Interviewer: A phenylalanine on a short helix stands out at this site, beside a stretch of strands and loops. It belongs to large ribosomal subunit protein uL5 from Albidiferax ferrireducens, and the binder is a 71-residue minibinder with three helices.

Target sequence: MARLQQHFREKLAPELMAKFGYTSPMQVPRLTKITLNMGVSEAVADKKVMDHAVSDLGKIAGQKPVVTMSKKAIAGFKIRENQAIGCMVTLRGVQMFEFLDRFVTVALPRVRDFRGISGRAFDGRGNYNIGVKEQIIFPEIEYDKVDALRGLNISITTTAKTDEECKALLTGFRFPFKN

Starting binder: SEFEEALEDFKDLYEELKERLGDNPEYSSFIRNMEYYLEEFSKKTEEEMTDEDWSQFKNQGMIMLIVIEQN

Folding the sequences together gives this model.
């Protein structure tokens, strides 16, 4: 069992149950999945860039990414139909908690001029989305071996019904919210 | 201009994203984040766009298209 998964079961879930006055353990908000999504605009001009992006994301996730293909052309981005435009991976279970641990403990402190993540990026629906500008913040990525800096979006899906519940859940996993 | 065309396409994607997923709680935070990028890049002129700005802008547009096409 992953460290944060055990932490959630043994400590965080009881704390959340007491904090929000839940009458059933089923009401306690929990993580459902984490989706990592990487847009790779450079792959339009240089197909090998996608191979590097897939390699980077696979190392970060610990799981093989899927290359995403456009279904339609977008003139402003110079995208054609059936063109590789990005890659993604969905993490669940043990792999999700292992990623979360590395992200919060190692990657986030490496962000340049890091002052915390926004507590206002919530949407009223209990999910959270954060962008990372540079993949090199992750310990799995060797800075001197990367071909280019590239970012990714991290979407955290939960069963929380409110931003207050989602923020409490993520705070319990030691997300460094600013304020 | 090239920037204005890209910005209009980004806006069109954002409106499509809201139409398809606006009522889906799973994507509410993602939609808010795309709105933030649309607002921030709409404040810029073509001359203010750095290479890093262009890369971020295009990559977010591609992520938005990915999400739209999966749903």

How do they meet?

Designer: Nothing here is measured in a lab; the structures and the effect of every change come from a prediction model. That phenylalanine is target F77, and binder helix 1 lies against it. Helix 2 meets the target around D123 to N129, while helix 3 crosses the strands carrying N37 and I85. Each step mutates the template, meaning the best design so far.

Interviewer: What does E16V/Q56R do to binding?

Designer: Nothing notable; predicted binding holds steady, so the template stays. V16 on helix 1 gives up a salt bridge to target K72, and R56 on helix 3 finds no stable partner. That bridge appears dispensable.

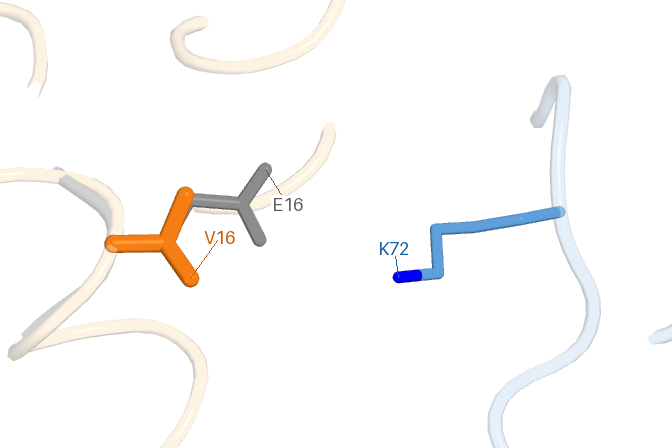
E16V near target K72, with the old side chain in gray, the new one in orange and the target's residues in blue. In every panel, a dashed line is a polar contact in that particular model; a bond that most other predictions lack is treated as absent in the text.

Interviewer: Is F10L/F30L a stronger or weaker binder than the template?

Designer: Weaker, in the prediction. L10 on helix 1 still rests on target F77, and L30 on helix 2 only grazes target N129 and N153, as F30 does. Elsewhere, binder Q60 loses its hydrogen bond to target N153. Two smaller side chains may loosen the packing, but I can't separate their effects.

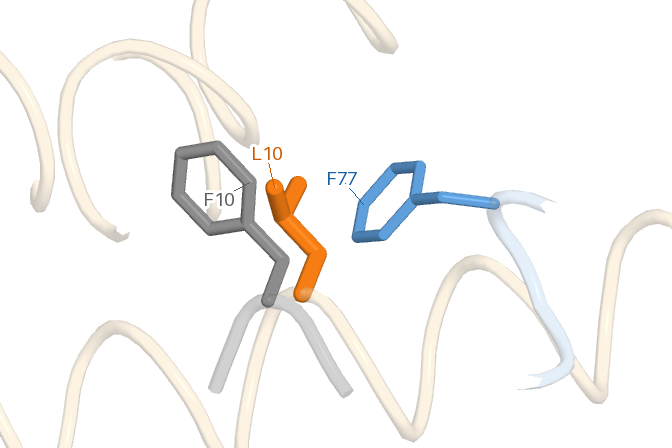
F10L beside target F77.

Interviewer: Suppose I'm considering ordering L13M/E16D/I63E. Does it bind better or worse?

Designer: Neither; it is predicted to be about the same, and the template stands. On helix 1, M13 adds target I74 to its F77 contact, while D16 drops the salt bridge. On helix 3, E63 trades much of isoleucine's packing for a hydrogen bond to the target's G39 backbone. Gains and losses may cancel.

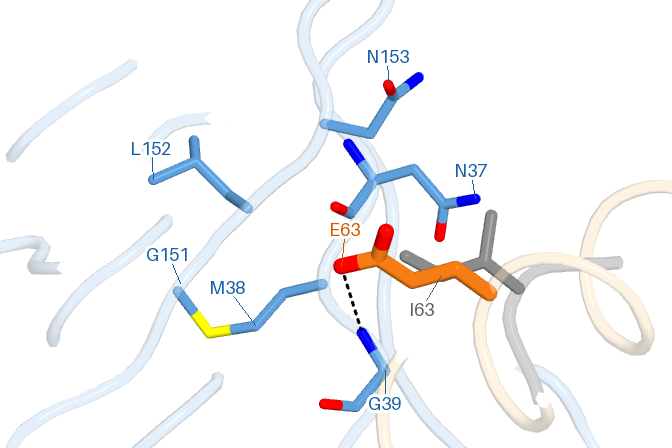
I63E among target N37, M38, G39 and N153.

Interviewer: What's the outcome of E5M/E16I/E69M?

Designer: A large reduction in predicted binding. M5 on helix 1 adds contact with target A75, and I16 loses the salt bridge. Binder M69, near the end of helix 3, still lies against target S70 and K71, but its side chain cannot make glutamate's hydrogen bonds to the K71 and K72 backbone. Since losing the bridge is tolerated earlier, I suspect those bonds.

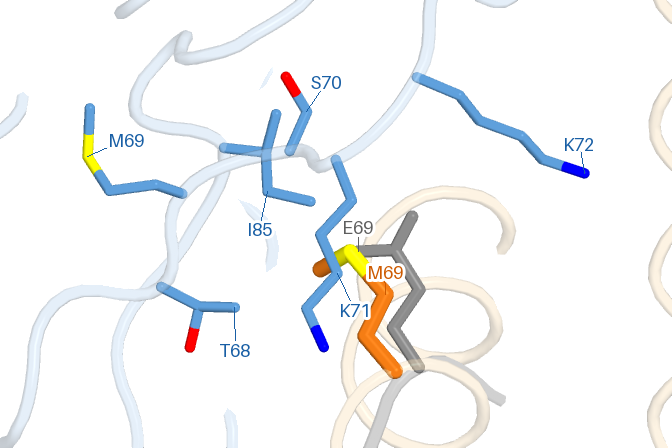
E69M beside target S70, K71 and K72.

Interviewer: Does binding rise after D9H/S29K?

Designer: No, predicted binding falls sharply, and the binder has no reliable placement. In the template, D9 on helix 1 hydrogen-bonds to the target's G76 backbone, and S29 on helix 2 to the backbone of target A121 and N129. Lysine may be too long for that snug spot, though histidine could also be responsible.

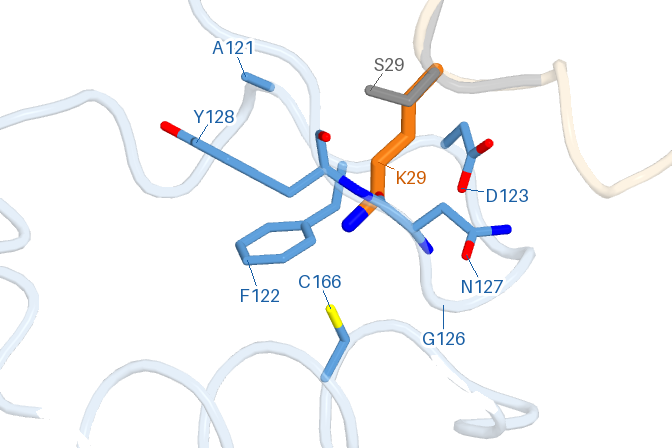
S29K laid onto the earlier design's pose, near target A121, D123 and Y128.

Interviewer: How does E16D/G22T/Q60F affect binding?

Designer: It weakens predicted binding. D16 keeps the K72 bridge this time, and loop residue T22 makes a backbone hydrogen bond to target R125. F60 on helix 3 exchanges the hydrogen bond to target N153 for contact with G131. Binder E52 also ends up near target E134, and those like charges may repel.

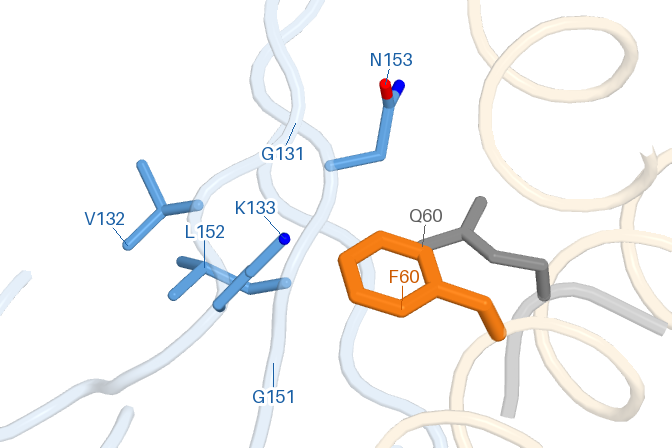
Q60F near target G131 and N153.

Interviewer: Is F30W/E52I stronger or weaker?

Designer: Weaker, as modelled. W30 presses against target N129, while I52 on helix 3 has no lasting target contact. Binder S29 loses both its hydrogen bonds to the target backbone, so the larger ring next door may be nudging helix 2.

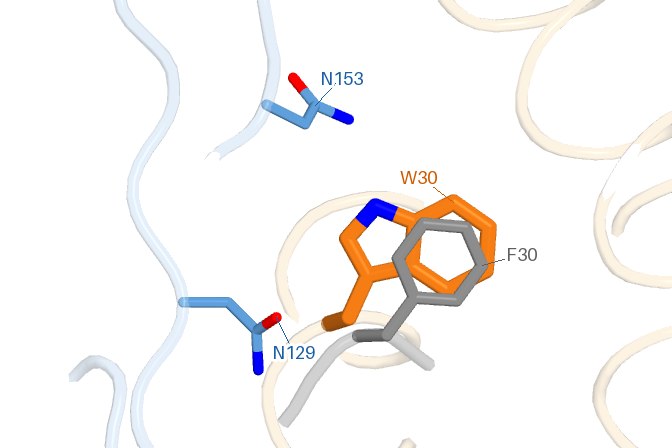
F30W beside target N129 and N153.

Interviewer: Would S28R/S29N/K58Q be a better or worse order?

Designer: Worse; expected binding drops. On helix 2, R28 bonds to the target's D123 backbone but leaves R125. N29 bonds to the backbone of target A121, D123 and N127 but leaves Y128. Q58 on helix 3 adds contact with target F77. The new hydrogen bonds may not make up for a poorer fit.

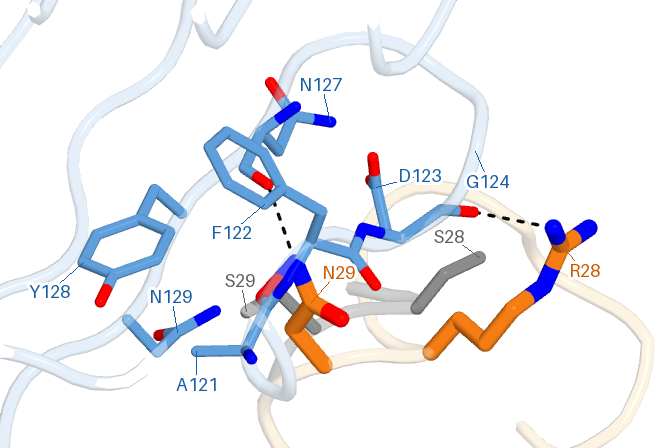
S29N and S28R near target A121, D123, N127 and Y128.

Interviewer: What comes of I63L/I66L?

Designer: A reduction in predicted binding. Both sit on helix 3, over the target's strands. L63 keeps target N37 and N153 but loses M38 and G39, and L66 swaps target I85 for G86. Leucine is isoleucine's size but branches differently, so shape seems to matter here.

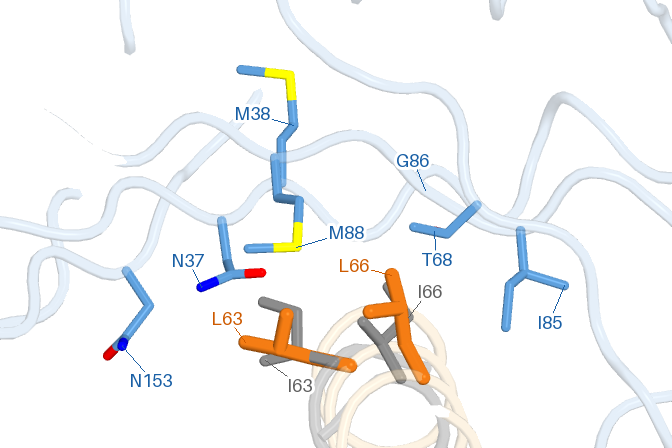
I66L and I63L against target N37, T68, I85 and G86.

Interviewer: Does binding go up with N24Q/K58S/N59T?

Designer: No, it falls in the prediction. Loop residue Q24 only brushes target R125, like the asparagine. On helix 3, S58 largely loses lysine's contact with target S41, and T59 loses asparagine's hydrogen bonds to target G39 and S41. The shorter side chains probably cannot reach the same partners.

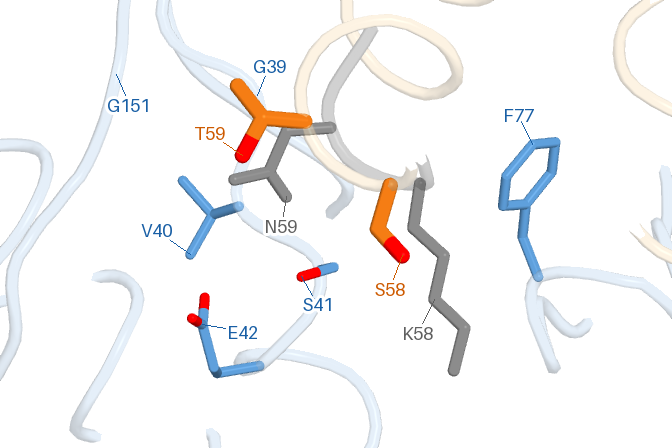
N59T and K58S near target G39, S41 and F77.

Interviewer: What does I66M/Q70R do?

Designer: It strengthens predicted binding, and this becomes the template. M66 keeps isoleucine's contacts with target T68 and I85 and extends across G86, C87 and M88. R70, at the tip of helix 3, settles on target M88, which glutamine hardly reaches. Long, flexible side chains seem to cover this strand well, though the two share the credit.

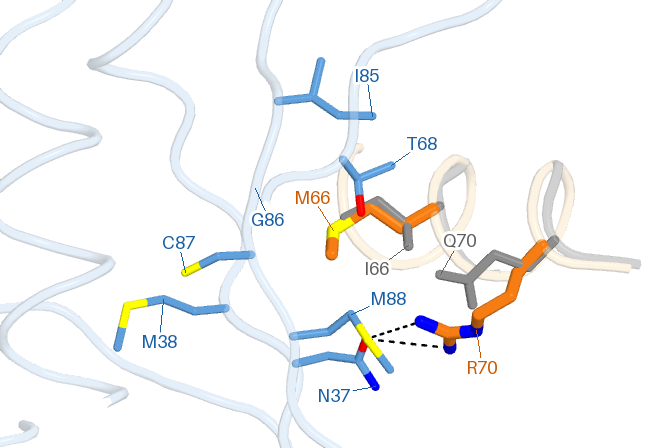
I66M and Q70R against target T68, I85, G86, C87 and M88.

Interviewer: Is S29A/Q56E/N59D stronger or weaker than that template?

Designer: Neither; it is predicted to be about on par, so it isn't kept. A29 loses serine's hydrogen bonds but still nestles against target D123 and Y128. E56 only skims target K133, as before. D59 loses the bond to target G39 but keeps those to S41. Serine's hydroxyl looks optional.

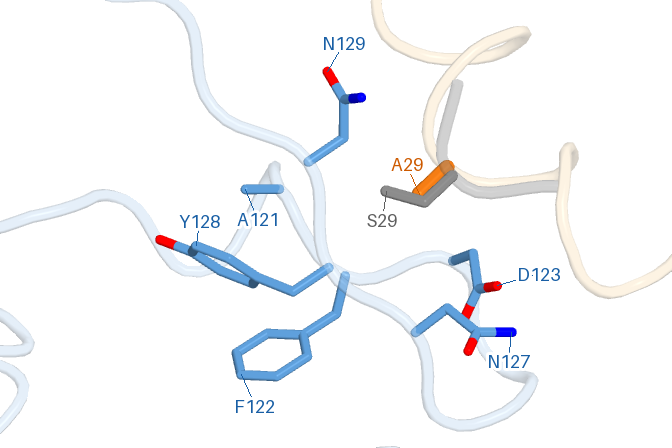
S29A beside target D123 and Y128.

Interviewer: If I order F10L/N33T/E69Q, do I get better or worse binding?

Designer: Better; predicted binding improves, and all three mutations carry forward. L10 maintains contact with target F77. T33 on helix 2 hydrogen-bonds to target N129, which asparagine scarcely touches, and binder F30 now lies against N129 and N153. Q69 bonds to the backbone of target M69 and K71, plausibly because an amide can donate hydrogen bonds as well as accept them. No single mutation is isolated.

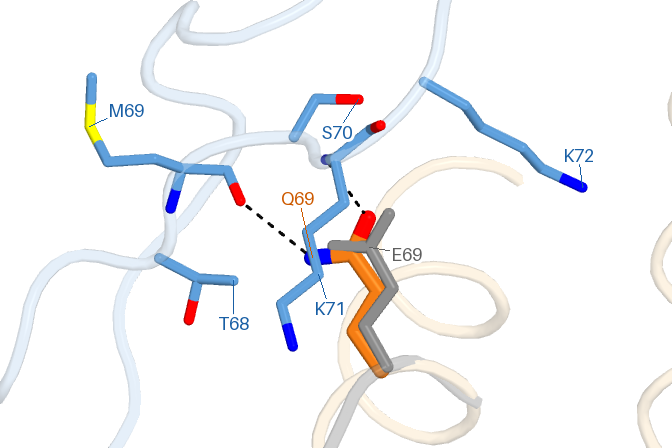
E69Q beside target M69, S70 and K71.

Interviewer: What's the result of F30L/G61P?

Designer: A drop in computed binding. L30 keeps target N129 but loses N153. P61 touches target F77, yet proline tends to distort a helix, here helix 3. Binder L13 loses F77, and binder E2 loses its salt bridge to target K78. Either mutation could be the cause, although every variant replacing F30 so far fares worse.

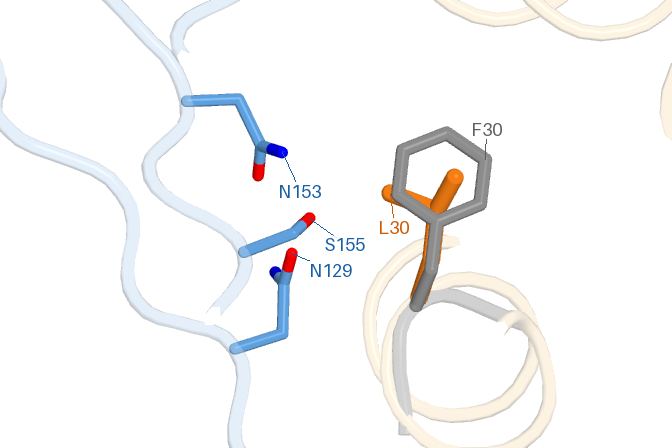
F30L near target N129 and N153.

Interviewer: Does binding rise after S29A/Q60T?

Designer: Yes, it rises in the prediction, and the pair enters the template. A29 gives up serine's hydrogen bonds and its contact with target D123, keeping Y128. Position 60 has no stable target contact before or after, and binder M62 gains target G39. The contacts don't explain the gain well, and the earlier variant containing S29A only holds level.

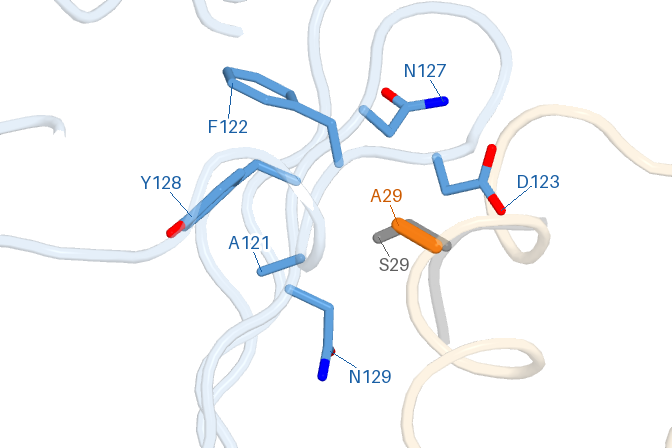
S29A near target D123, Y128 and N129.

Interviewer: What does L13Y/R70Y do to binding?

Designer: It greatly weakens predicted binding. Y13 touches target I74 and F77, as leucine does, but along helix 1, A6 loses target G76, D9 loses I74 and E16 loses K72. Y70 also abandons target M88. The ring at 13 may push the helix outward, though the loss at 70 could matter too.

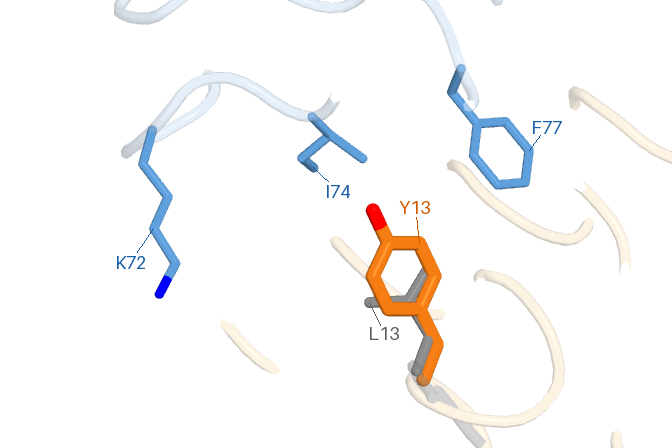
L13Y near target K72, I74 and F77.

Interviewer: Which design is best overall?

Designer: The one carrying F10L/S29A/N33T/Q60T/I66M/E69Q/Q70R. It is predicted to bind far better than the start, with a confidently modelled interface.

Final binder: SEFEEALEDLKDLYEELKERLGDNPEYSAFIRTMEYYLEEFSKKTEEEMTDEDWSQFKNTGMIMLMVIQRN

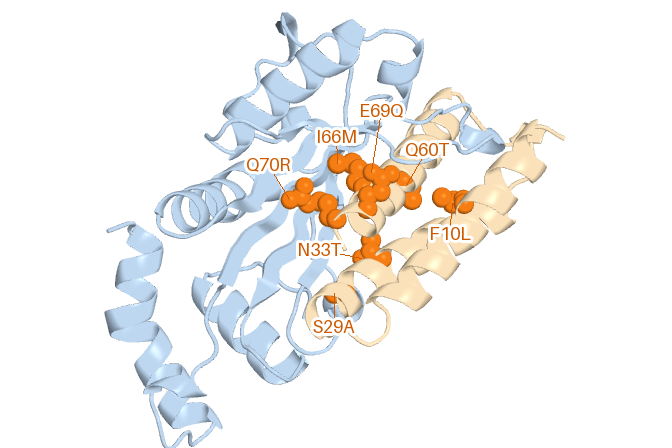
The whole final complex, with the target in pale blue, the binder in pale orange and the side chains that differ from the start as orange spheres.

Interviewer: So what does this target want from a binder?

Designer: The predictions favor a nonpolar cradle for target F77, formed by binder L10, L13, F57 and M62, with D9 bonding to the neighboring G76 backbone. Over the target's strands, they favor isoleucine at binder position 63, methionine at 66 and arginine at 70, the last two reaching target M88.

They also favor polar side chains at the edges: asparagine or aspartate at binder position 59 for target S41, threonine at 33 for target N129, and glutamine at 69 for the backbone around target K71. On helix 2, they prefer a small residue at 29 against target Y128 and phenylalanine at 30. The salt bridge from binder E16 seems optional.

Every step combines mutations, so the cautions are inferences. The predictions argue against larger residues at binder position 29, replacing F30, leucines at 63 and 66 together, shortening both 58 and 59, proline within helix 3, a nonpolar residue at 69, and tyrosines at 13 and 70 together.